# Side-chain swaps in an antibody Fv against a DUF721 domain-containing protein

The target was a DUF721 domain-containing protein from Reichenbachiellaceae: MKEDPIKSFRNAFQGFLKEENLEHTYKQKQVIADWEKIMGKTIASRTTKMFFNQKTLFVKLSSAPLKSEMQNSKAQIIELIEKEIGKGEVEDVRFL

The starting Fv, numbered sequentially along each chain: VH: QVQLVESGGGVVRPGRSLRLSCAASGFTFSSFDMNWVRQAPGKGLEWVAYITSDTITTYYRDSVKGRFTISRDDSKNTLYLQMNSLRTEDTAVYYCARDVEKPLQELEGELVIDVWGLGTTVTVSS VL: DIVMTQSPLSLSVTPGEPASISCRSSQSLVNILGFNYLDWYLQKPGHSPQLLIYLASNRESGVPDRFSGSGSGTEYTLKISRVEAEDVGVYYCMQNLHLPLTFGQGTKLEIK

Structure prediction before any mutation:
């Protein structure tokens, strides 16, 4: 496997984030930016607002039936998010 | 009843721009997410762009990001695709397509492309 | 991007005989809600595509019951129990789970 220039930049950038104590903020923005990649088209297209308060991700959904289904799947959703940003970064997901 | 009619296609040189329109009728346009899908001559289907009904969120395939802009005017029941910096590989028939929520059992929010327009042809050649 | 692979790419069928088209995805099309995000379209000659089957196995309104879809995960099948002349065209599978939405290469169905 050859070294990818994008991976080298990410390594240096993550070193910068830790130095400036910005790593948590960057990872949280990554979850929001990558929401469709994590959850798929249908869920992303029905998400109207997202924000973090500490380690809790708040997600506003425009569909009440979808909100109900997502509330029943919190553990699976957190697991999907952890695949993207690592363990310990999101402790709870709340649906509004 | 439900009908989507595209217009604005034509023959242009590389580097030029075109604006496609898609006129919608027979349904409440403002309630539906919309797509653009294209088909190069003799080739298969290729998704291009997507816009939510509330217009907050748009998505693009990588090859058109920064060059194409999807938009909508709900007061005119019209979907748009602004295509800038056109390339020969953008040559295709362009379809607009409606996403609809399919109520399966008690779950809703399952979006499916159900209706396609007639298509408009864009040819980019020197 | 999720790669969709159809087989066969061309199919010549005697009227009244069955036809089967396979579609394989490079990753699972099942989301956390348990649905299979695989749709089938038919593009008849000179026409725009039309929806046949959504979410792997649900027939769209107005589609004859000789069309059926099945499969899960990464492997899906469209079956036509008895091919008719009006079934001629190109059949596409499309994954509807992740953007960009991606189509199979198409399967051209002809009457022998």
């Amino acid at each position: 496997m050859k070294e990818d220039p994008i991976k080298s930049f990410r390594n240096a950038f993550q070193g910068f984030l830790k130095e400036e104590n910005l790593e948590h903020t960057y990872k949280q923005k990554q979850v929001i930016a990558d929401w469709e990649k994590i959850m798929g088209k249908t869920i992303a297209s029905r998400t109207t607002k997202m924000f973090f308060n500490q380690k809790t991700l708040f997600v506003k959904l425009s569909s009440a039936p979808l909100k109900s289904e997502m509330q029943n799947s919190k553990a699976q959703i957190i697991e999907l998010i952890e695949k993207e940003i690592g363990k310990g970064e999101v402790e709870d997901v709340r649906f509004l | 009843q439900v009908q989507l009619v595209e217009s604005g296609g034509g023959v242009v040189r590389p580097g030029r721009s075109l604006r496609l329109s898609c006129a919608a009728s027979g349904f409440t346009f403002s309630s539906f997410d919309m797509n653009w899908v294209r088909q190069a001559p003799g080739k298969g289907l290729e998704w291009v762009a997507y816009i939510t009904s509330d217009t907050i969120t748009t998505y693009y395939r990588d090859s058109v990001k920064g060059r194409f802009t999807i938009s909508r005017d709900d007061s005119k029941n019209t979907l748009y695709l602004q295509m800038n910096s056109l390339r020969t590989e953008d040559t295709a028939v362009y379809y607009c397509a409606r996403d609809v929520e399919k109520p399966l059992q008690e779950l809703e929010g399952e979006l499916v492309i159900d209706v396609w327009g007639l298509g408009t042809t864009v040819t980019v050649s020197s | 991007d999720i790669v969709m692979t159809q087989s066969p790419l061309s199919l010549s069928v005697t009227p009244g005989e069955p036809a089967s088209i396979s579609c394989r995805s490079s990753q699972s099309l099942v989301n956390i809600l348990g649905f299979n995000y695989l749709d089938w379209y038919l593009q008849k000659p000179g026409h725009s595509p039309q929806l046949l089957i959504y979410l792997a196995s649900n027939r769209e309104s107005g589609v004859p019951d000789r069309f059926s879809g099945s499969g899960s995960g990464t492997e899906y099948t469209l079956k036509i129990s008895r091919v008719e002349a009006e079934d001629v065209g190109v059949y596409y599978c499309m994954q509807n789970l992740h953007l960009p939405l991606t189509f199979g290469q198409g399967t051209k169905l002809e009457i022998k």

All structures and binding changes here were predicted, not measured.

## 1. Heavy Asp33 to Tyr and heavy Tyr50 to Gln

Swapping heavy Asp33 to Tyr and heavy Tyr50 to Gln left predicted binding far weaker. Asp33 had formed a salt bridge with target Arg46, while Tyr50 lay against target Lys41 and Ser45, hydrogen-bonding to the serine. The mutant could not be placed reliably, and neither swap could be blamed individually. The start remained the working design.

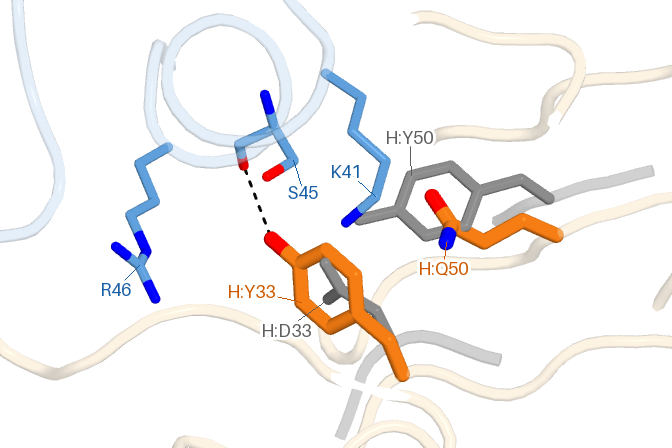
Heavy Asp33 to Tyr and Tyr50 to Gln, with old side chains gray, new ones orange, and target Lys41, Ser45 and Arg46 blue. In every panel, a dashed line is a polar contact in that particular model; some don't hold up in repeat predictions, and the text doesn't count them.

## 2. Heavy Leu107 to Tyr

Heavy Leu107 to Tyr was worth a look because it hardly moved predicted binding. Leucine had grazed target Glu69. The larger ring rested on target Pro65 and Glu69, but heavy Glu108 lost its contact with that proline, so the changes may have cancelled. Leucine stayed.

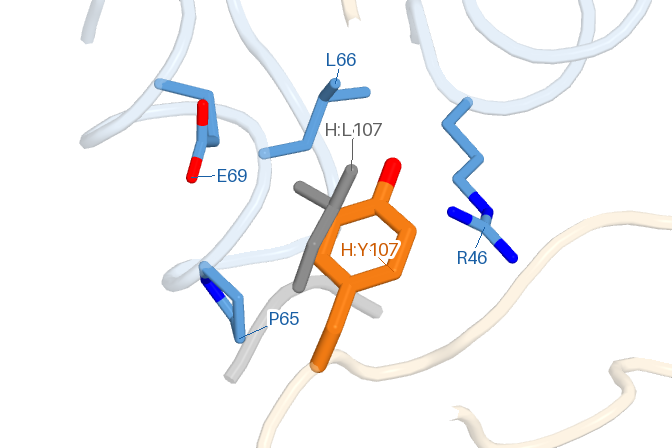
Heavy Leu107 to Tyr, near target Pro65 and Glu69.

## 3. Light Ile32 to Leu

When light Ile32 to Leu was introduced, modelled binding stayed about the same. Leucine kept the contacts with target Met39 and Ile77 but lost target Leu80. This hydrophobic patch apparently accepted either isomer, and isoleucine was retained.

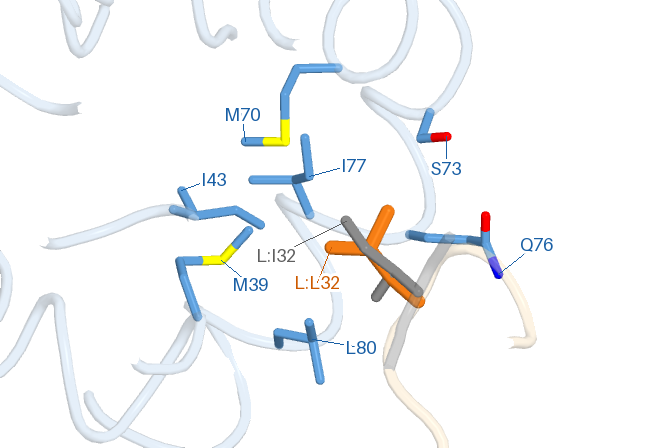
Light Ile32 to Leu, beside target Met39, Ile77 and Leu80.

## 4. Heavy Glu110 to Gln

Heavy Glu110 to Gln counted as a predicted upgrade and entered the working design. Both residues only brushed target Thr42, so the contacts did not explain the gain. Removing a negative charge in the vicinity of target Glu69 may have helped.

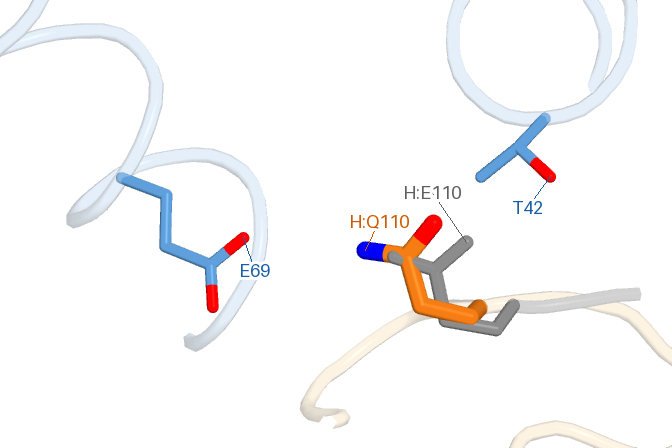
Heavy Glu110 to Gln, with target Thr42 and Glu69.

## 5. Heavy Tyr59 to Phe

The sequence containing heavy Tyr59 to Phe was predicted to bind about as tightly as the working design. Either ring leaned on target Glu36, suggesting that the hydroxyl added little. The swap was not kept.

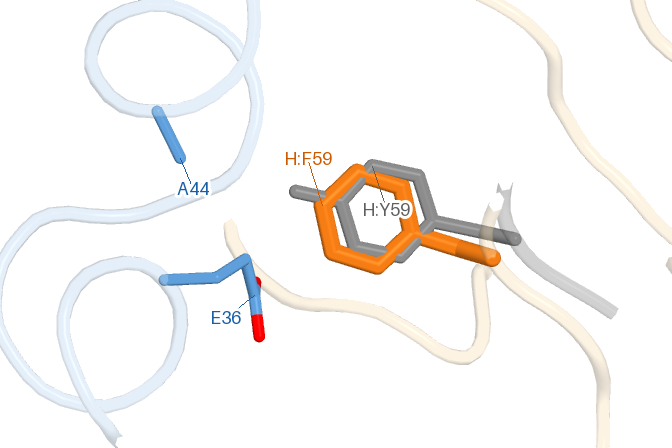
Heavy Tyr59 to Phe, with target Glu36 and Ala44.

## 6. Light His98 to Tyr

Against the working design, the light His98 to Tyr mutant ranked about equally for predicted binding. Histidine had touched target Lys37 and hydrogen-bonded to both the backbone and side chain of target Glu36. Tyrosine lost those bonds but lay against target Lys37 and Gly40, perhaps a fair exchange. Histidine stayed.

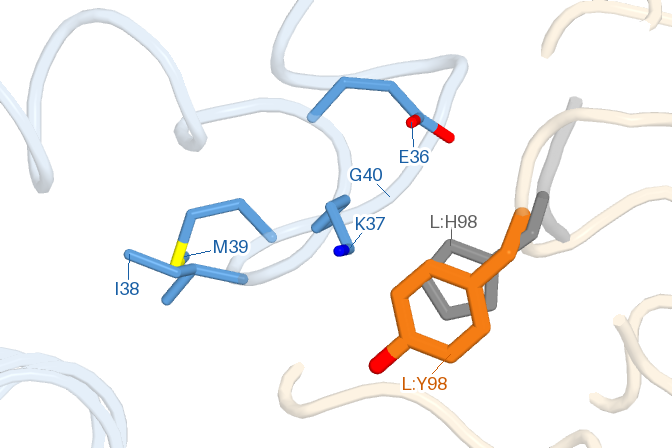
Light His98 to Tyr, near target Glu36, Lys37 and Gly40.

## 7. Light Leu33 to His

Light Leu33 to His left the Fv binding far less tightly in the prediction and was dropped. Leucine had rested against target Glu69, whereas the mutant gave no trustworthy structure. A polar ring may have been a poor match for nearby target Ile43, Leu66 and Met70.

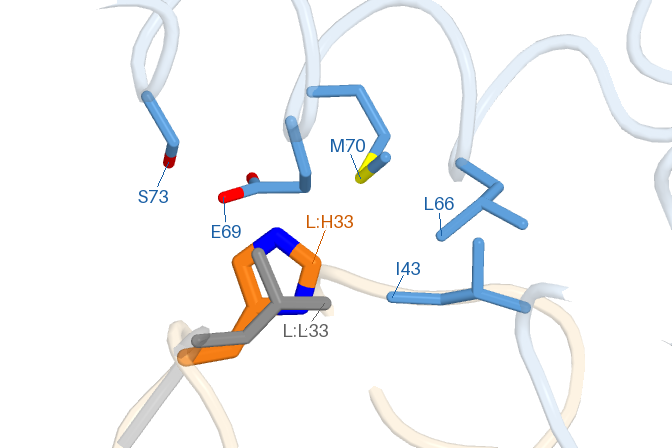
Light Leu33 to His, among target Ile43, Leu66, Glu69 and Met70.

## 8. Heavy Leu111 to Asp

Heavy Leu111 to Asp deserved a look because it impaired computed binding. Leucine had packed against target Arg46 and made a backbone hydrogen bond to target Thr42. Aspartate instead formed a salt bridge with that arginine, while heavy Asp33 lost its own. One bridge seemingly just replaced another, and a new contact between light Tyr37 and target Thr42 did not cover the losses. Leucine was retained.

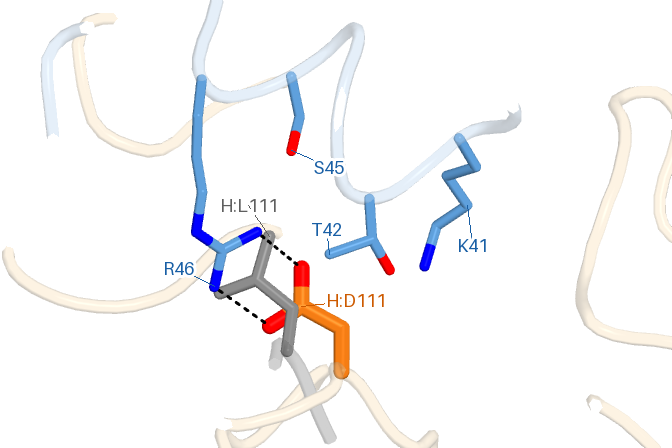
Heavy Leu111 to Asp, beside target Thr42 and Arg46.

## 9. Heavy Asp33 to Gln and light Leu99 to His

When heavy Asp33 to Gln and light Leu99 to His were introduced, predicted binding weakened greatly, and both were discarded. Glutamine traded the salt bridge with target Arg46 for a hydrogen bond to target Ser45, against which heavy Tyr50 no longer packed. Histidine added a hydrogen bond to target Glu36 but lost leucine's contact with target Lys41. Either swap could have done the damage, despite new packing of heavy Glu101 on the arginine and light Leu101 on the lysine.

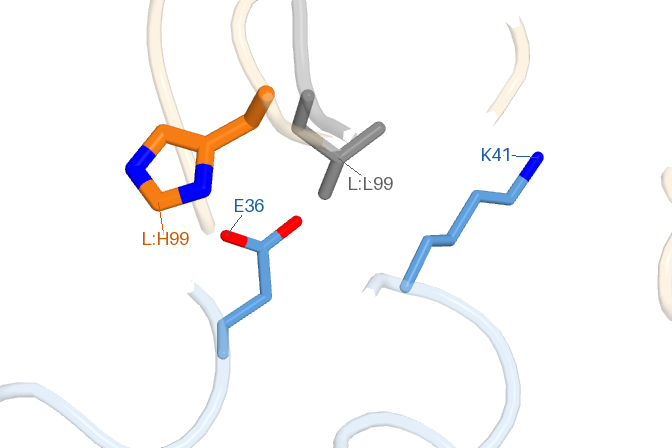
Light Leu99 to His, with target Glu36 and Lys41.

## 10. Light Ile32 to Gln

Light Ile32 to Gln amounted to a predicted downgrade and was set aside. In the working design, isoleucine reached target Met39, Gln76, Ile77 and Leu80, of which glutamine kept only Met39 and Leu80. An amide probably suited this greasy surface poorly, even though heavy Tyr50 gained a hydrogen bond to target Ser45 and heavy Leu111 settled against target Thr42.

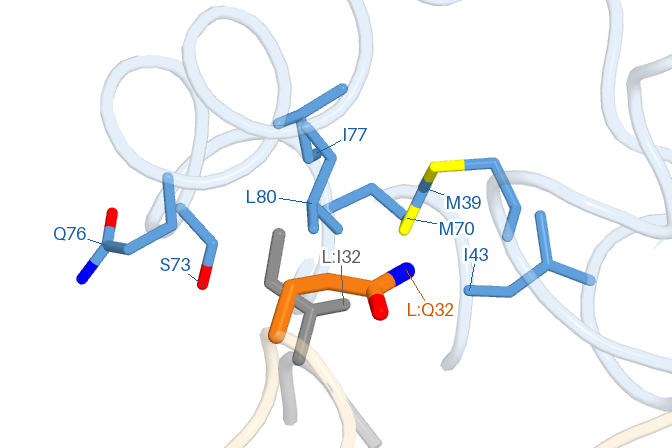
Light Ile32 to Gln, near target Met39, Gln76, Ile77 and Leu80.

## 11. Heavy Asp99 to Ser

The sequence containing heavy Asp99 to Ser was modelled as binding far more loosely. Aspartate had formed a salt bridge with target Lys41, while the short, neutral serine found no lasting partner. Heavy Tyr50 also lost its packing against target Ser45, and heavy Leu111 exchanged its hydrogen bond to target Thr42 for packing. The charge pair likely anchored this region, and aspartate stayed.

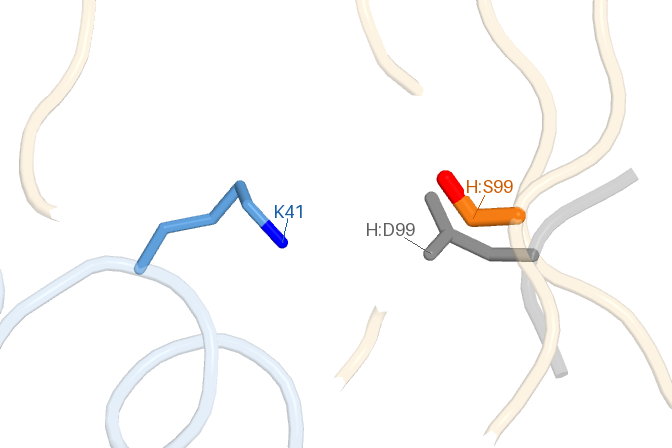
Heavy Asp99 to Ser, with target Lys41.

## 12. Light Ile32 to Asn

Benchmarked against the working design, the light Ile32 to Asn mutant ranked far lower for predicted binding and was dropped. No dependable structure showed what became of the contacts with target Met39, Gln76, Ile77 and Leu80. Asparagine, polar like glutamine but shorter, presumably covered the patch even less well.

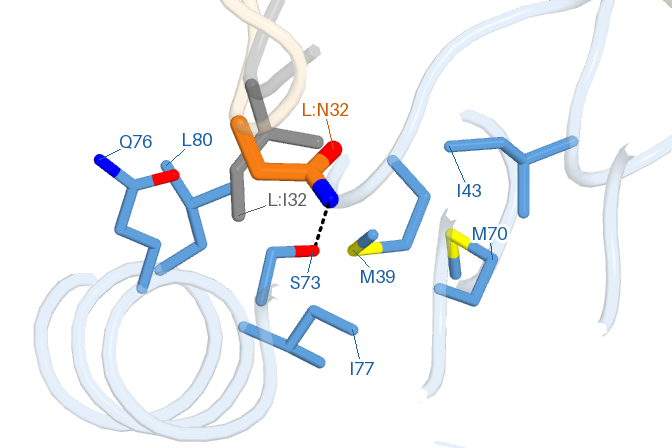
Light Ile32 to Asn, near target Met39, Gln76, Ile77 and Leu80.

## 13. Heavy Asp99 to Phe and heavy Leu111 to Gln

Heavy Asp99 to Phe with heavy Leu111 to Gln left expected binding much weaker, and neither was kept. Phenylalanine touched target Lys41 but could not pair with its charge. Glutamine lost the backbone bond to target Thr42 and merely skimmed target Lys41, Ser45 and Arg46. Heavy Thr52 and Tyr59 also came away from target Ser45 and Glu36, respectively. The missing salt bridge echoed mutant 11, although each swap's share was unresolved.

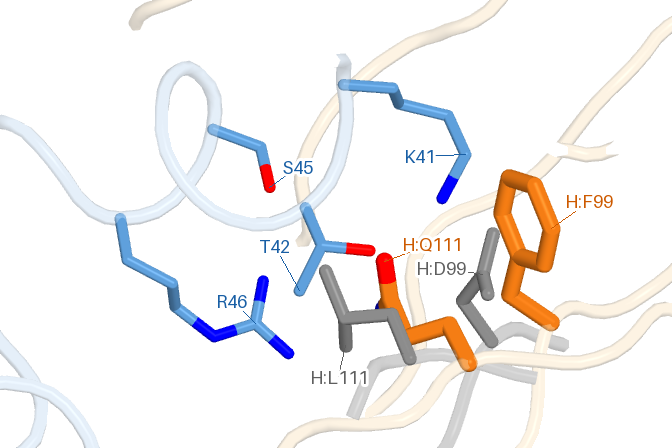
Heavy Asp99 to Phe and Leu111 to Gln, with target Lys41, Thr42, Ser45 and Arg46.

## 14. Light Leu99 to Phe

Light Leu99 to Phe was worth a look because it greatly improved predicted binding, and it joined the working design. Like leucine, phenylalanine lay against target Glu36 and Lys41, with a backbone hydrogen bond to the glutamate. Heavy Tyr50 gained a hydrogen bond to target Ser45 and light Asn96 closed against target Lys41, while light Ile32 lost target Ile77. The broader ring may have filled the space around the lysine more snugly.

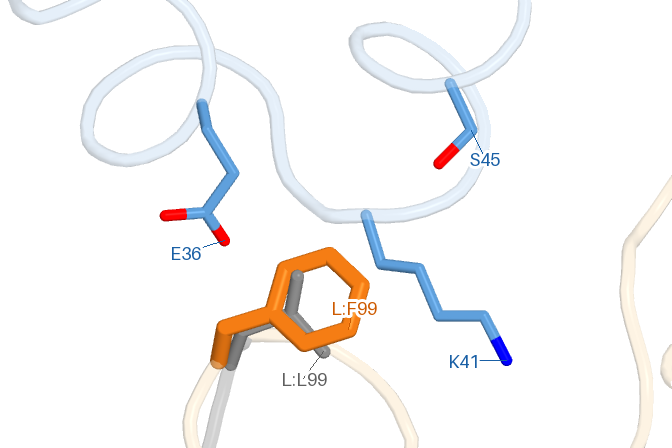
Light Leu99 to Phe, beside target Glu36, Lys41 and Ser45.

## 15. Light His98 to Thr and light Phe99 to Leu

Once light His98 to Thr and light Phe99 to Leu were introduced, computed binding fell sharply, so both were discarded. Threonine lost the hydrogen bonds to target Glu36 and only grazed target Lys37 and its neighbours. Leucine kept phenylalanine's partners, but light Asn96 stopped packing against target Lys41, while light Ile32 picked up target Ser73 and Ile77. Undoing the previous gain could have explained the fall, leaving threonine's effect uncertain.

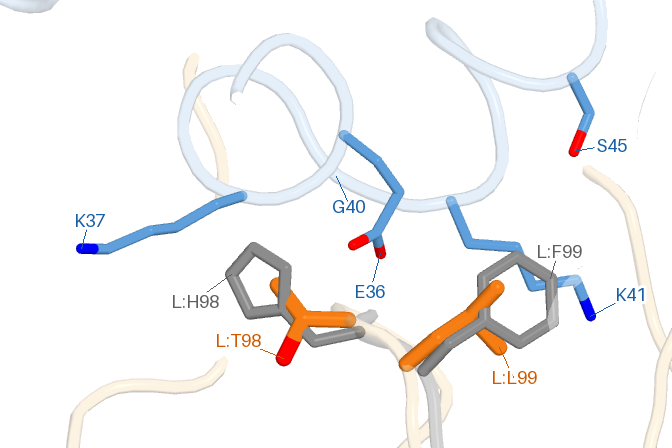
Light His98 to Thr and Phe99 to Leu, with target Glu36, Lys37 and Lys41.

## 16. Heavy Glu108 to Ala

Heavy Glu108 to Ala was roughly neutral for predicted binding. Glutamate had pressed against target Glu69, bringing like charges together, whereas alanine sat on target Pro65 and Leu66. Relief from repulsion may have been offset by the lost contact. The working design was unchanged.

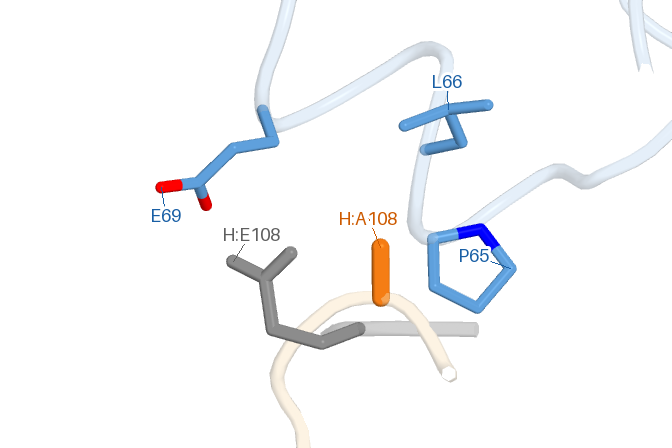
Heavy Glu108 to Ala, near target Pro65, Leu66 and Glu69.

## 17. Heavy Leu107 to Arg and heavy Glu108 to Ala

The sequence containing heavy Leu107 to Arg and heavy Glu108 to Ala was predicted to bind more tightly and became the working design. Leucine had scarcely reached the target, but arginine lay along target Glu69 and formed a salt bridge with it. Alanine removed the neighbouring negative charge and fitted against target Pro65, Leu66 and Glu69, with a backbone hydrogen bond to the last. Heavy Gln110 settled onto target Thr42, while light Leu33 left target Glu69. Since alanine alone had been neutral, arginine probably supplied the gain, though it may have needed alanine beside it.

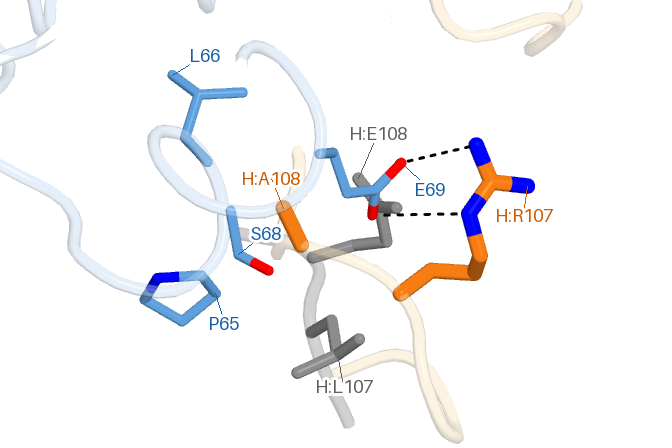
Heavy Leu107 to Arg and Glu108 to Ala, with target Pro65, Leu66 and Glu69.

## 18. Heavy Gly109 to Ser

Compared with the working design, the heavy Gly109 to Ser mutant ranked about level for predicted binding. Both residues made only glancing contact with target Thr42, so the added hydroxyl apparently had little to do. Glycine stayed.

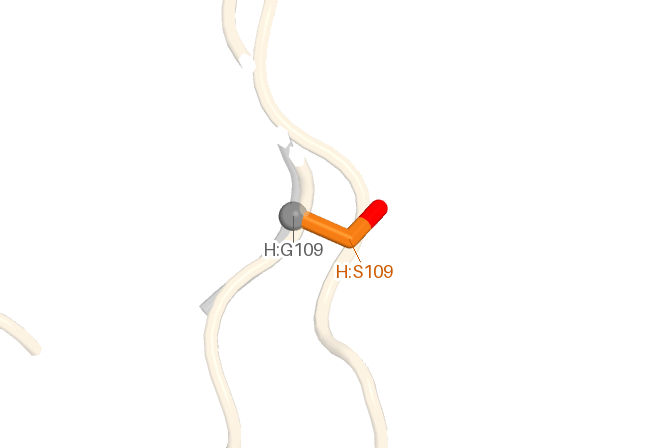
Heavy Gly109 to Ser, with no target residue near enough to draw.

## What the predictions favored

The best design combined heavy Leu107 to Arg, Glu108 to Ala and Glu110 to Gln with light Leu99 to Phe. It had a confidently modelled interface and ranked far above the start for predicted binding.

Its sequence: VH: QVQLVESGGGVVRPGRSLRLSCAASGFTFSSFDMNWVRQAPGKGLEWVAYITSDTITTYYRDSVKGRFTISRDDSKNTLYLQMNSLRTEDTAVYYCARDVEKPLQERAGQLVIDVWGLGTTVTVSS VL: DIVMTQSPLSLSVTPGEPASISCRSSQSLVNILGFNYLDWYLQKPGHSPQLLIYLASNRESGVPDRFSGSGSGTEYTLKISRVEAEDVGVYYCMQNLHFPLTFGQGTKLEIK

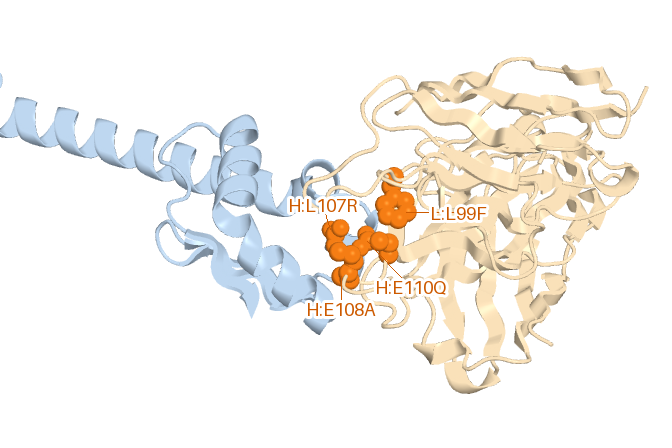
The final complex, with the target pale blue, the Fv pale orange and side chains that differ from the start as orange spheres.

The predictions favored acids facing the target's basic residues: heavy Asp99 at target Lys41, and heavy Asp33 and Glu101 at target Arg46. Aromatic or aliphatic side chains surrounded these pairs, namely light Phe99, heavy Tyr50 and heavy Leu111. Near target Glu69, the preference was for a less acidic heavy loop, with positive Arg107, small Ala108 and neutral Gln110. Light positions 32 and 33 did best with aliphatic side chains, facing the hydrophobic surface around target Met39, Ile43 and Leu80.

Phenylalanine at heavy 59, serine at heavy 109 and tyrosine at light 98 were tolerated without benefit. The predictions argued against polar replacements at light 32 or 33, removing the acid at heavy 99, and trading the leucine at heavy 111 for another acid at an arginine that already had partners.